The Nanobody Interface on 30S Ribosomal Protein S24e

The nanobody covers a face of the 30S ribosomal protein S24e built from helices, the edge of a strand and nearby loops. The face is rich in lysine, with small aliphatic patches between the charges. Structures and effects on binding alike come from a structure prediction model and its scoring of the interface; nothing here is measured.

Target sequence: MDETILTLHPQGKKGVRIDRSKYDAMKNTLLQTLATRPLTHDELTNAVVKALKGKFQGSIRWYMEATKLDLEARKVIERVPGEAHDVYRVKKG

Starting nanobody, the first baseline: QVQLVESGGGLVQAGGSLRLSCTASGYPFSKLFMAWYRQAPGKERELVAAINTFGGTLYADSVKGRFTISRDNTKNTVSLQMDSLKPEDTAVYYCNANYFDDDSWKLYSFWGQGTQVTVSS

Backbone model:
């Protein structure tokens, strides 16, 4: 039986239930990418697609968006205030 | 908690090579996101290369094809092989480690004290 996780949404909307292994792979990829510097949504998408192409079963972009929203809701990552485009960064611990 | 010790810096002529090494302790190495950054005088610290827990790598455009990051989980080391060095590569190079704590849901970042690399023409 594959373990799943119910993702959170930063606005309190209904999350989605996804495989734990896919969530973990996407979480690690997002965090390792954003740990290097803040990135726009497009830069982050391109980096994640490049990192996971051929190694990920399912829609990379769909799972990335679900996992990104979950990490935003958990205050792990944030949108940078005052930027003209959506720029994301890791909240430092 | 995580402690990082860099080695391998020094003086080298342009076109030469150096290998930097960083040993980590205080946390399971296989769970660390490792990177090398550099800072030249009067400039901001910039990413050079990063290696994730699965072996995936990322390089700054300025070093692609010349630098190679690698990790050895049995020795708890991350290395940066620097070939075809240019005077522009002169900087203090810093080892960086990050880990994600599943209990606190936070990413923690740690830095070495740095090692000087000087490339003469």
């Amino acid at each position: 039986m594959d373990e799943t996780i119910l993702t959170l949404h930063p606005q309190g909307k209904k999350g989605v239930r996804i495989d734990r292994s896919k969530y973990d792979a996407m979480k690690n990829t997002l965090l390792q990418t954003l740990a290097t510097r803040p990135l726009t949504h497009d830069e982050l998408t391109n980096a994640v697609v490049k990192a996971l192409k051929g190694k990920f079963q399912g829609s990379i972009r769909w799972y990335m968006e679900a996992t990104k929203l979950d990490l935003e809701a958990r205050k792990v990552i944030e949108r940078v205030p005052g930027e003209a485009h959506d720029v994301y960064r890791v909240k430092k611990g | 908690q995580v402690q990082l010790v860099e080695s391998g810096g020094g003086l080298v002529q342009a076109g030469g090579s150096l290998r930097l090494s960083c040993t980590a302790s205080g946390y399971p190495f296989s769970k660390l996101f490792m990177a090398w950054y550099r800072q030249a005088p009067g400039k901001e610290r910039e990413l050079v290369a990063a290696i994730n827990t699965f072996g995936g790598t990322l390089y700054a455009d300025s070093v692609k094809g010349r630098f190679t990051i690698s990790r050895d989980n049995t020795k708890n080391t991350v290395s940066l092989q620097m070939d075809s060095l240019k005077p522009e590569d002169t900087a203090v190079y810093y080892c960086n480690a990050n880990y994600f704590d599943d209990d606190s849901w936070k990413l923690y970042s740690f830095w070495g004290q740095g090692t000087q690399v000087t490339v003469s023409s």

Numbering is sequential along each chain, not an antibody scheme. In the starting model, binder Phe33 (CDR1) packs on target Leu31 and Gln32, while Asn52 and Phe54 (CDR2) meet Gln32 and Asn28. In CDR3, Phe100 reaches Lys27, Leu31 and Val76, Asp102 forms a salt bridge with Lys27, and Leu107 packs on Val90. Each trial is compared with the baseline, the best design so far.

Trial 1. Three CDR3 swaps are made: aspartate 102 to glycine, tryptophan 105 to methionine and lysine 106 to arginine. The variant outperforms the baseline in silico and replaces it. Gly102 gives up the salt bridge with target Lys27, and Met105 keeps the packing on Arg74 and Val76. Arg106 extends from Gly93 to Lys91 and Lys92, and its side chain hydrogen-bonds to the backbone of Lys75. Arginine's longer, flat-ended side chain may help it span this loop, despite the like charge of Lys91.

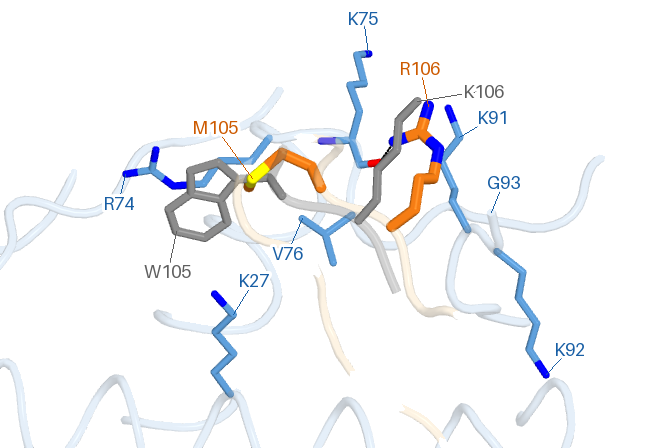
Tryptophan 105 to methionine and lysine 106 to arginine, with old side chains gray, new ones orange and target Lys27, Arg74, Lys75, Val76, Lys91, Lys92 and Gly93 blue. Throughout, dashed lines are the polar contacts of just the one model drawn; only those that persist from model to model count as bonds in the text.

Trial 2. The swaps are glycine 56 to serine in CDR2 and tyrosine 108 to arginine in CDR3. In silico, this pair far underperforms the baseline, which stays. Gly56 had a backbone hydrogen bond to target Gln32, and Tyr108 packed on Gly93; the variant yields no reliable placement on the target. The earlier contacts don't show which swap matters, or why.

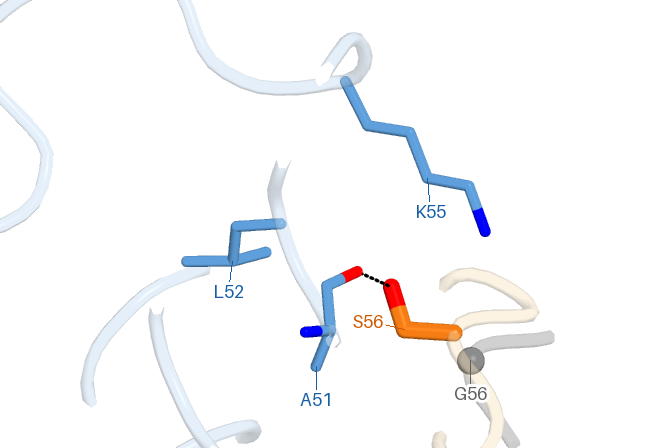
Glycine 56 to serine, near target Ala51, Leu52 and Lys55.

Trial 3. Isoleucine 51 becomes leucine in CDR2, while in CDR3 phenylalanine 100 becomes tyrosine and tyrosine 108 becomes proline. The result far underperforms in silico, and the baseline is kept. Ile51 only grazed target Gln32, but Phe100 packed on Lys27, Leu31 and Val76, and Tyr108 on Gly93. The model no longer settles on a binding pose. Proline's rigid backbone may disturb the CDR3 loop, though the trial can't separate the three swaps.

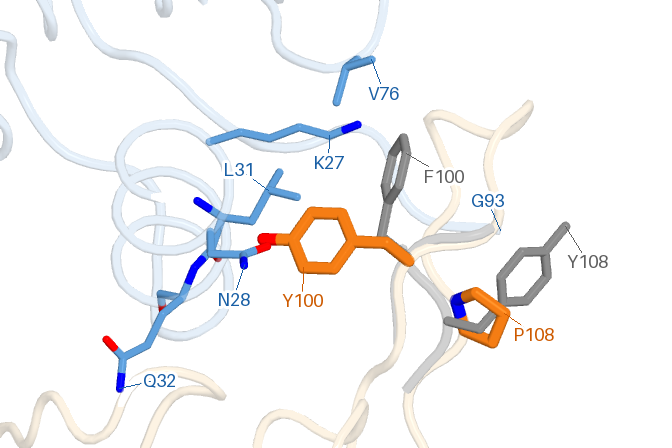
Phenylalanine 100 to tyrosine and tyrosine 108 to proline, laid onto the earlier pose, with target Lys27, Asn28, Leu31, Gln32, Val76 and Gly93.

Trial 4. One swap falls in each CDR: phenylalanine 33 to valine, asparagine 52 to lysine and methionine 105 to leucine. Set against the baseline, the variant far underperforms in silico and is dropped. Phe33 had packed on target Asn28, Leu31 and Gln32, Asn52 had hydrogen-bonded to Gln32, and Met105 had covered Arg74 and Val76. No dependable pose replaces these contacts. Valine is much smaller than phenylalanine and probably fills less of the space against the helix.

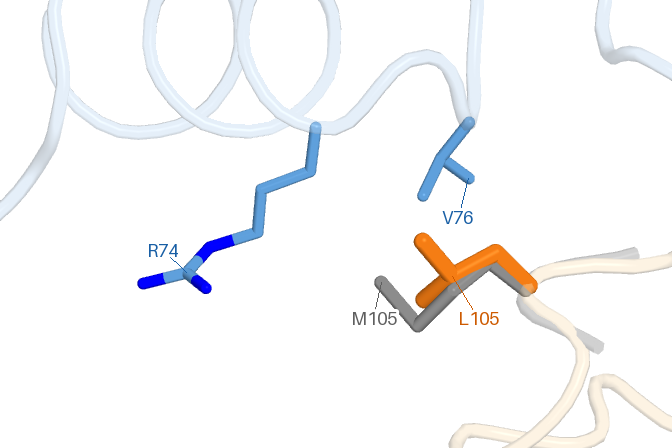
Methionine 105 to leucine, laid onto the earlier pose, with target Arg74 and Val76.

Trial 5. Asparagine 52 and glycine 56, both in CDR2, become tyrosine, and tyrosine 108 in CDR3 becomes glutamate. This combination outperforms the baseline in silico and is carried forward. Tyr52 packs on target Gln32 and Thr33 and hydrogen-bonds to Thr33, while Tyr56 covers Lys50 and Ala51. Glu108 makes no steady contact. The pose shifts: Phe33 leaves Asn28 and Leu31 for Ala35 and Thr36, and the backbone of Thr53 hydrogen-bonds to Gln32. The two added aromatic rings plausibly widen the contact area.

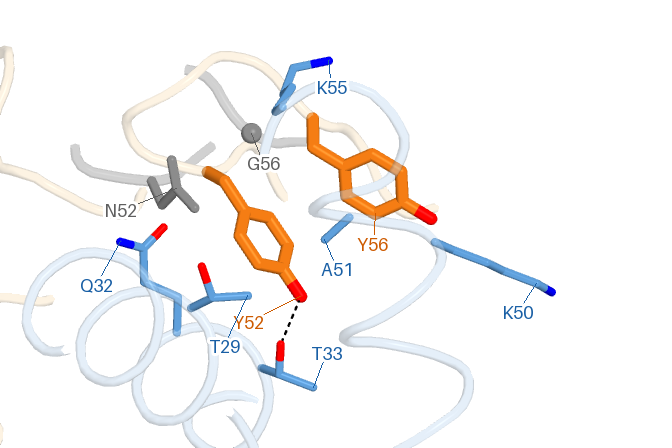
Asparagine 52 to tyrosine and glycine 56 to tyrosine, with target Thr29, Gln32, Thr33, Lys50, Ala51 and Lys55.

Trial 6. Tyrosine 52 changes to threonine in CDR2, and arginine 106 to leucine and leucine 107 to valine in CDR3. The baseline stands, because the variant far underperforms it in silico. Tyr52 had contacted target Gln32 and Thr33, Arg106 had packed on Gly93, and Leu107 on Ala35 and Val90. The variant has no trustworthy pose. Threonine can form hydrogen bonds but lacks tyrosine's ring, a likely loss of packing.

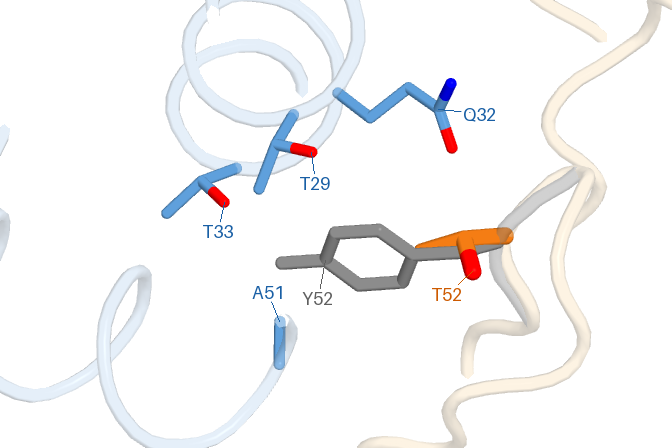
Tyrosine 52 to threonine, laid onto the earlier pose, with target Thr29, Gln32, Thr33 and Ala51.

Trial 7. All three swaps lie in CDR2: tyrosine 52 to serine, threonine 53 to proline and tyrosine 56 to histidine. Again judged in silico, the variant far underperforms and the baseline remains. At stake were Tyr52's contacts with target Gln32 and Thr33, Thr53's hydrogen bonds to Gln32, and Tyr56's packing on Lys50 and Ala51. None is recovered in a confident model. Serine is probably too small to replace the ring at position 52.

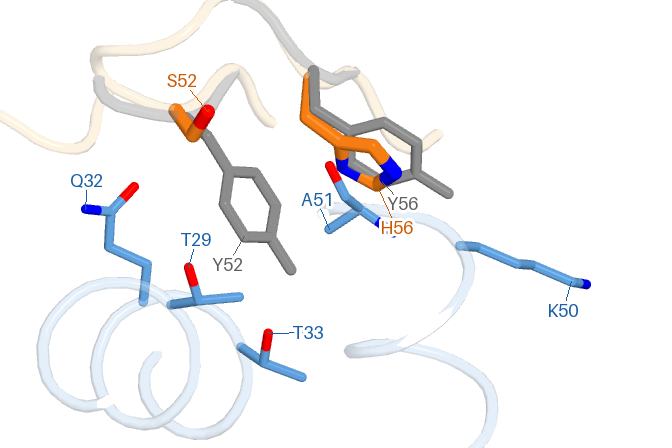
Tyrosine 56 to histidine and tyrosine 52 to serine, laid onto the earlier pose, with target Thr29, Gln32, Thr33, Lys50 and Ala51.

Trial 8. Methionine 34 in CDR1 changes to leucine, and leucine 58 in CDR2 to isoleucine. The pair outperforms the baseline in silico and becomes the new one. Neither original side chain had a steady target contact; Leu34 has none either, and Ile58 only brushes target Thr36. The contacts therefore don't explain the gain.

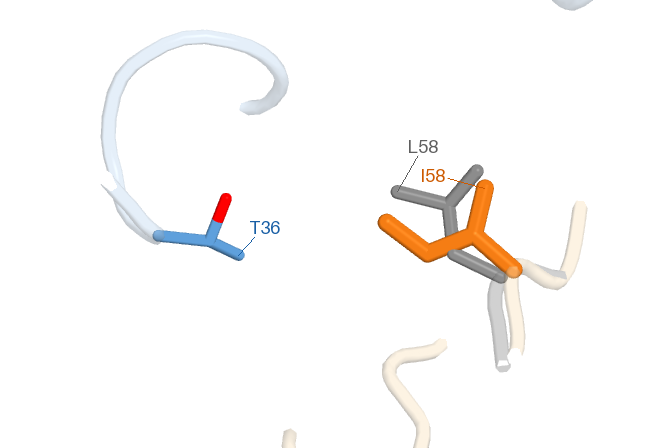
Leucine 58 to isoleucine, with target Thr36.

Trial 9. Threonine 53 becomes leucine in CDR2, and asparagine 98 becomes isoleucine and leucine 107 tyrosine in CDR3. In silico the variant far underperforms, so the baseline holds. Leu53 keeps the backbone hydrogen bond to target Gln32 but loses the side-chain bonds to Asn28 and Gln32, as a purely aliphatic side chain must. Residue 98 grazes Ala35 before and after. Tyr107 gains Leu31 and side-chain hydrogen bonds to the backbone of Leu31 and Gln32, yet the backbone pairing with Lys91 and Gly93 disappears. Phe100 also leaves Lys27.

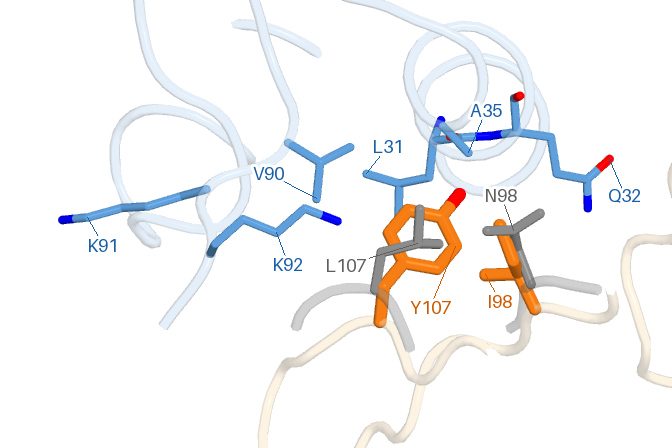
Leucine 107 to tyrosine and asparagine 98 to isoleucine, with target Leu31, Gln32, Ala35, Val90, Lys91 and Lys92.

Trial 10. The swaps are tyrosine 52 to glycine and tyrosine 56 to isoleucine in CDR2, with leucine 107 to tryptophan in CDR3. Far underperforming the baseline in silico, the variant is set aside. It has no reliable pose to replace Tyr52 on target Gln32 and Thr33, Tyr56 on Lys50 and Ala51, or Leu107 on Ala35 and Val90. Glycine has no side chain with which to restore the contacts of Tyr52, a probable part of the loss.

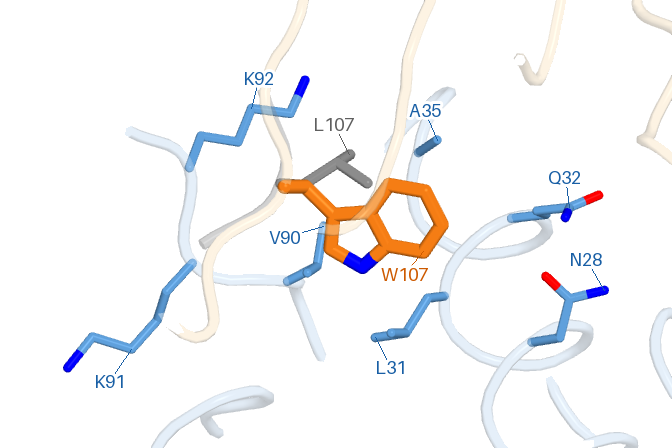
Leucine 107 to tryptophan, laid onto the earlier pose, with target Asn28, Leu31, Gln32, Ala35, Val90, Lys91 and Lys92.

Trial 11. In CDR2, tyrosine 52 becomes phenylalanine and tyrosine 56 glycine; in CDR3, arginine 106 becomes glutamate. The variant far underperforms in silico and the baseline is retained. Phe52 still packs on target Gln32 and Thr33 and adds Thr36, but loses the hydrogen bond to Thr33, since it has no hydroxyl. Gly56 abandons Lys50 and Ala51. Glu106 hardly meets Gly93 and no longer packs on Lys91 or Lys92, despite its opposite charge. The pose also shifts, so the causes can't be separated.

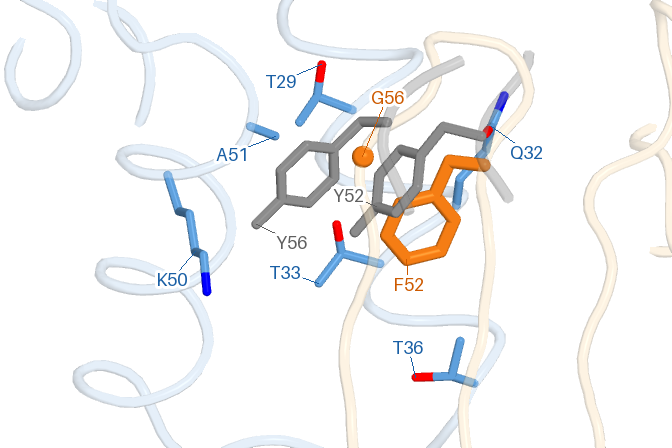
Tyrosine 52 to phenylalanine and tyrosine 56 to glycine, with target Thr29, Gln32, Thr33, Thr36, Lys50 and Ala51.

Trial 12. Threonine 53 changes to lysine in CDR2, and arginine 106 to threonine and leucine 107 to glutamate in CDR3. Measured against the baseline in silico, this variant far underperforms and goes no further. Thr53 had bonded to target Asn28 and Gln32, Arg106 had packed along Lys91, Lys92 and Gly93, and Leu107 on Ala35 and Val90. No firm pose emerges. Glutamate probably suits the aliphatic Ala35 and Val90 poorly.

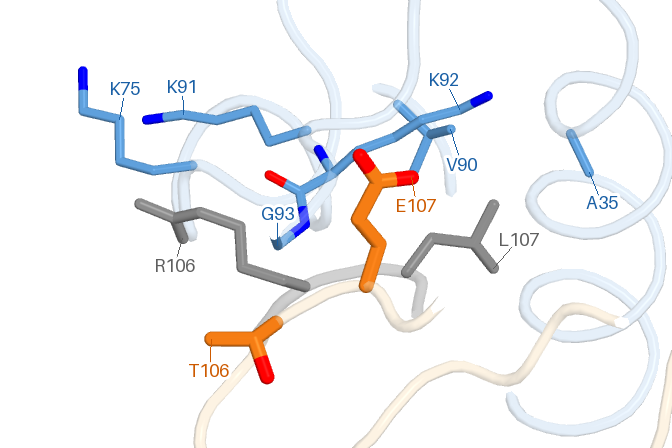
Leucine 107 to glutamate and arginine 106 to threonine, laid onto the earlier pose, with target Ala35, Lys75, Val90, Lys91, Lys92 and Gly93.

Trial 13. Phenylalanine 33 becomes isoleucine, tyrosine 52 phenylalanine and phenylalanine 100 arginine, one swap per CDR. The baseline survives, as the variant far underperforms in silico. Phe33 had packed on target Gln32, Ala35 and Thr36, Tyr52 on Gln32 and Thr33, and Phe100 on Lys27, Leu31 and Val76. The model finds no convincing arrangement. Arg100 would bring positive charge towards Lys27, a likely source of repulsion.

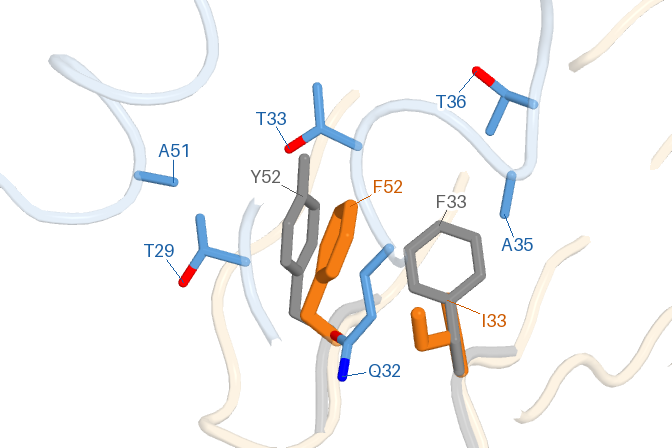
Tyrosine 52 to phenylalanine and phenylalanine 33 to isoleucine, laid onto the earlier pose, with target Thr29, Gln32, Thr33, Ala35, Thr36 and Ala51.

Trial 14. Phenylalanine 33 in CDR1 changes to leucine, and tyrosine 52 in CDR2 to proline. The variant far underperforms the baseline in silico and isn't adopted. The pose is too uncertain to show what replaces Phe33 on target Gln32, Ala35 and Thr36, or Tyr52 on Gln32 and Thr33. Both swaps remove an aromatic ring from the helix surface, which may account for the loss.

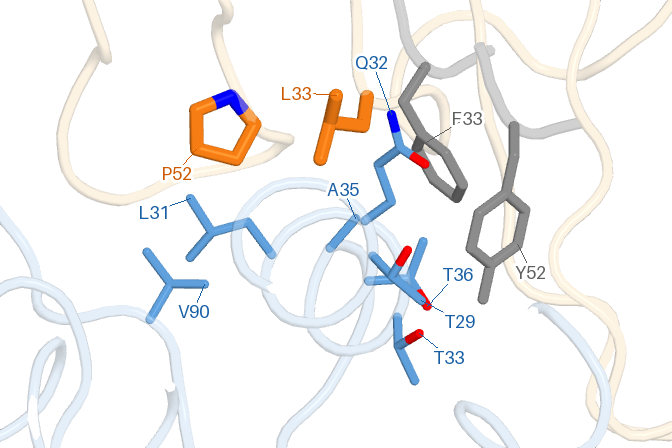
Phenylalanine 33 to leucine and tyrosine 52 to proline, with target Thr29, Leu31, Gln32, Thr33, Ala35, Thr36 and Val90.

Trial 15. Two neighbours in CDR3 change: leucine 107 to phenylalanine and glutamate 108 to lysine. In silico the variant performs on a par with the baseline, which is therefore kept. Phe107 retains target Ala35, Val90 and the backbone bonds with Lys91 and Gly93, and adds Leu31. Lys108 packs on Gly93 and its side chain hydrogen-bonds to that residue's backbone. Extra positive charge near the target's lysines may offset these added contacts.

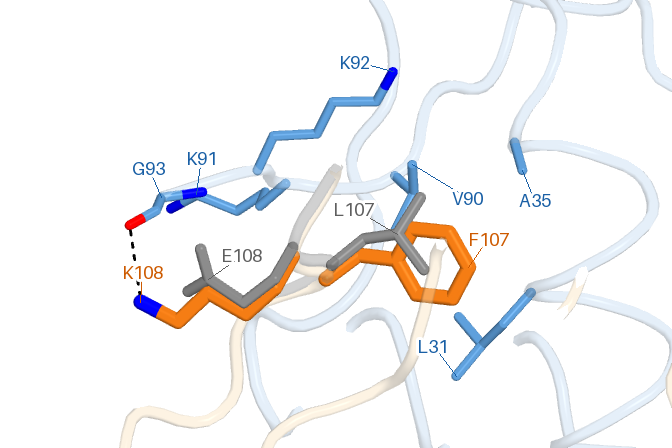
Leucine 107 to phenylalanine and glutamate 108 to lysine, with target Leu31, Ala35, Val90, Lys91, Lys92 and Gly93.

Trial 16. Both swaps are in CDR2: tyrosine 52 to glutamate and isoleucine 58 to glycine. The variant far underperforms in silico, leaving the baseline unchanged. Tyr52 had packed on target Gln32 and Thr33 and bonded to Thr33, whereas Ile58 had only brushed Thr36. No credible pose follows. Glutamate is polar but has no ring, so it probably can't reproduce tyrosine's packing.

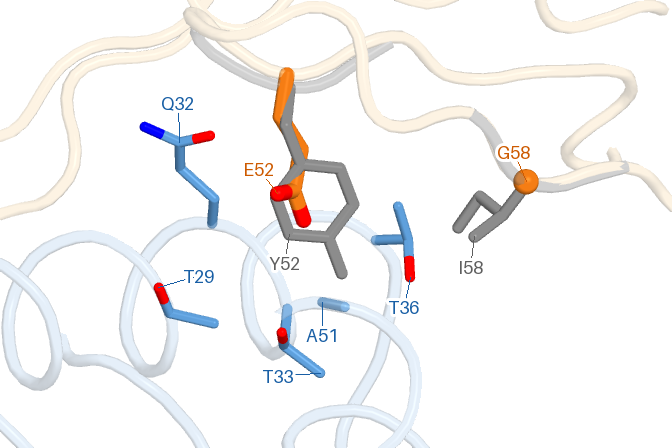
Tyrosine 52 to glutamate and isoleucine 58 to glycine, laid onto the earlier pose, with target Thr29, Gln32, Thr33, Thr36 and Ala51.

The best design overall is the baseline set in trial 8, which combines the swaps of trials 1, 5 and 8. It far outperforms the starting nanobody in silico, and its modelled interface is confident.

Final nanobody: QVQLVESGGGLVQAGGSLRLSCTASGYPFSKLFLAWYRQAPGKERELVAAIYTFGYTIYADSVKGRFTISRDNTKNTVSLQMDSLKPEDTAVYYCNANYFDGDSMRLESFWGQGTQVTVSS

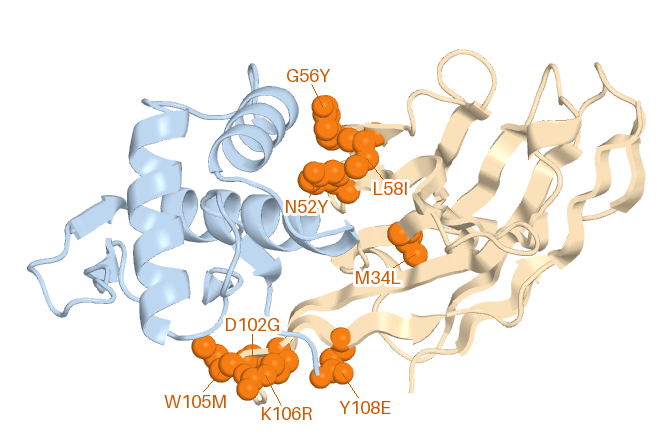
The whole final complex, with the target pale blue, the binder pale orange and the side chains that differ from the start shown as orange spheres.

What this target wants from a binder can be stated only as what the predictions favor, and since every trial combines swaps, no position is proven alone. On the helix, they favor aromatic rings: Phe33 over target Gln32, Ala35 and Thr36, and Tyr52 over Gln32 and Thr33. Valine, isoleucine and leucine at 33 appear only in variants that fare far worse, as does every replacement tried for Tyr52, including phenylalanine. Tyr56 over Lys50 and Ala51 and a small, hydrogen-bonding Thr53 beside Asn28 and Gln32 also belong to the best design.

In CDR3, Phe100 suits Lys27, Leu31 and Val76, while Met105 covers Arg74 and Val76. Position 107 wants a hydrophobic side chain against Ala35 and Val90; leucine serves, and phenylalanine appears tolerated. Arg106 can lie along Lys91, Lys92 and Gly93 despite its charge, and the one acidic replacement tried there loses most of that contact. Position 108 is less clear: glutamate and lysine are both compatible with good predictions, but arginine and proline occur only in poor combinations.

The swaps to avoid, with that same doubt, are those that shrink the rings at 33 and 52, put charge at 100 or 107, or place proline in the contacting loops. Added contacts alone are no guarantee of a better prediction.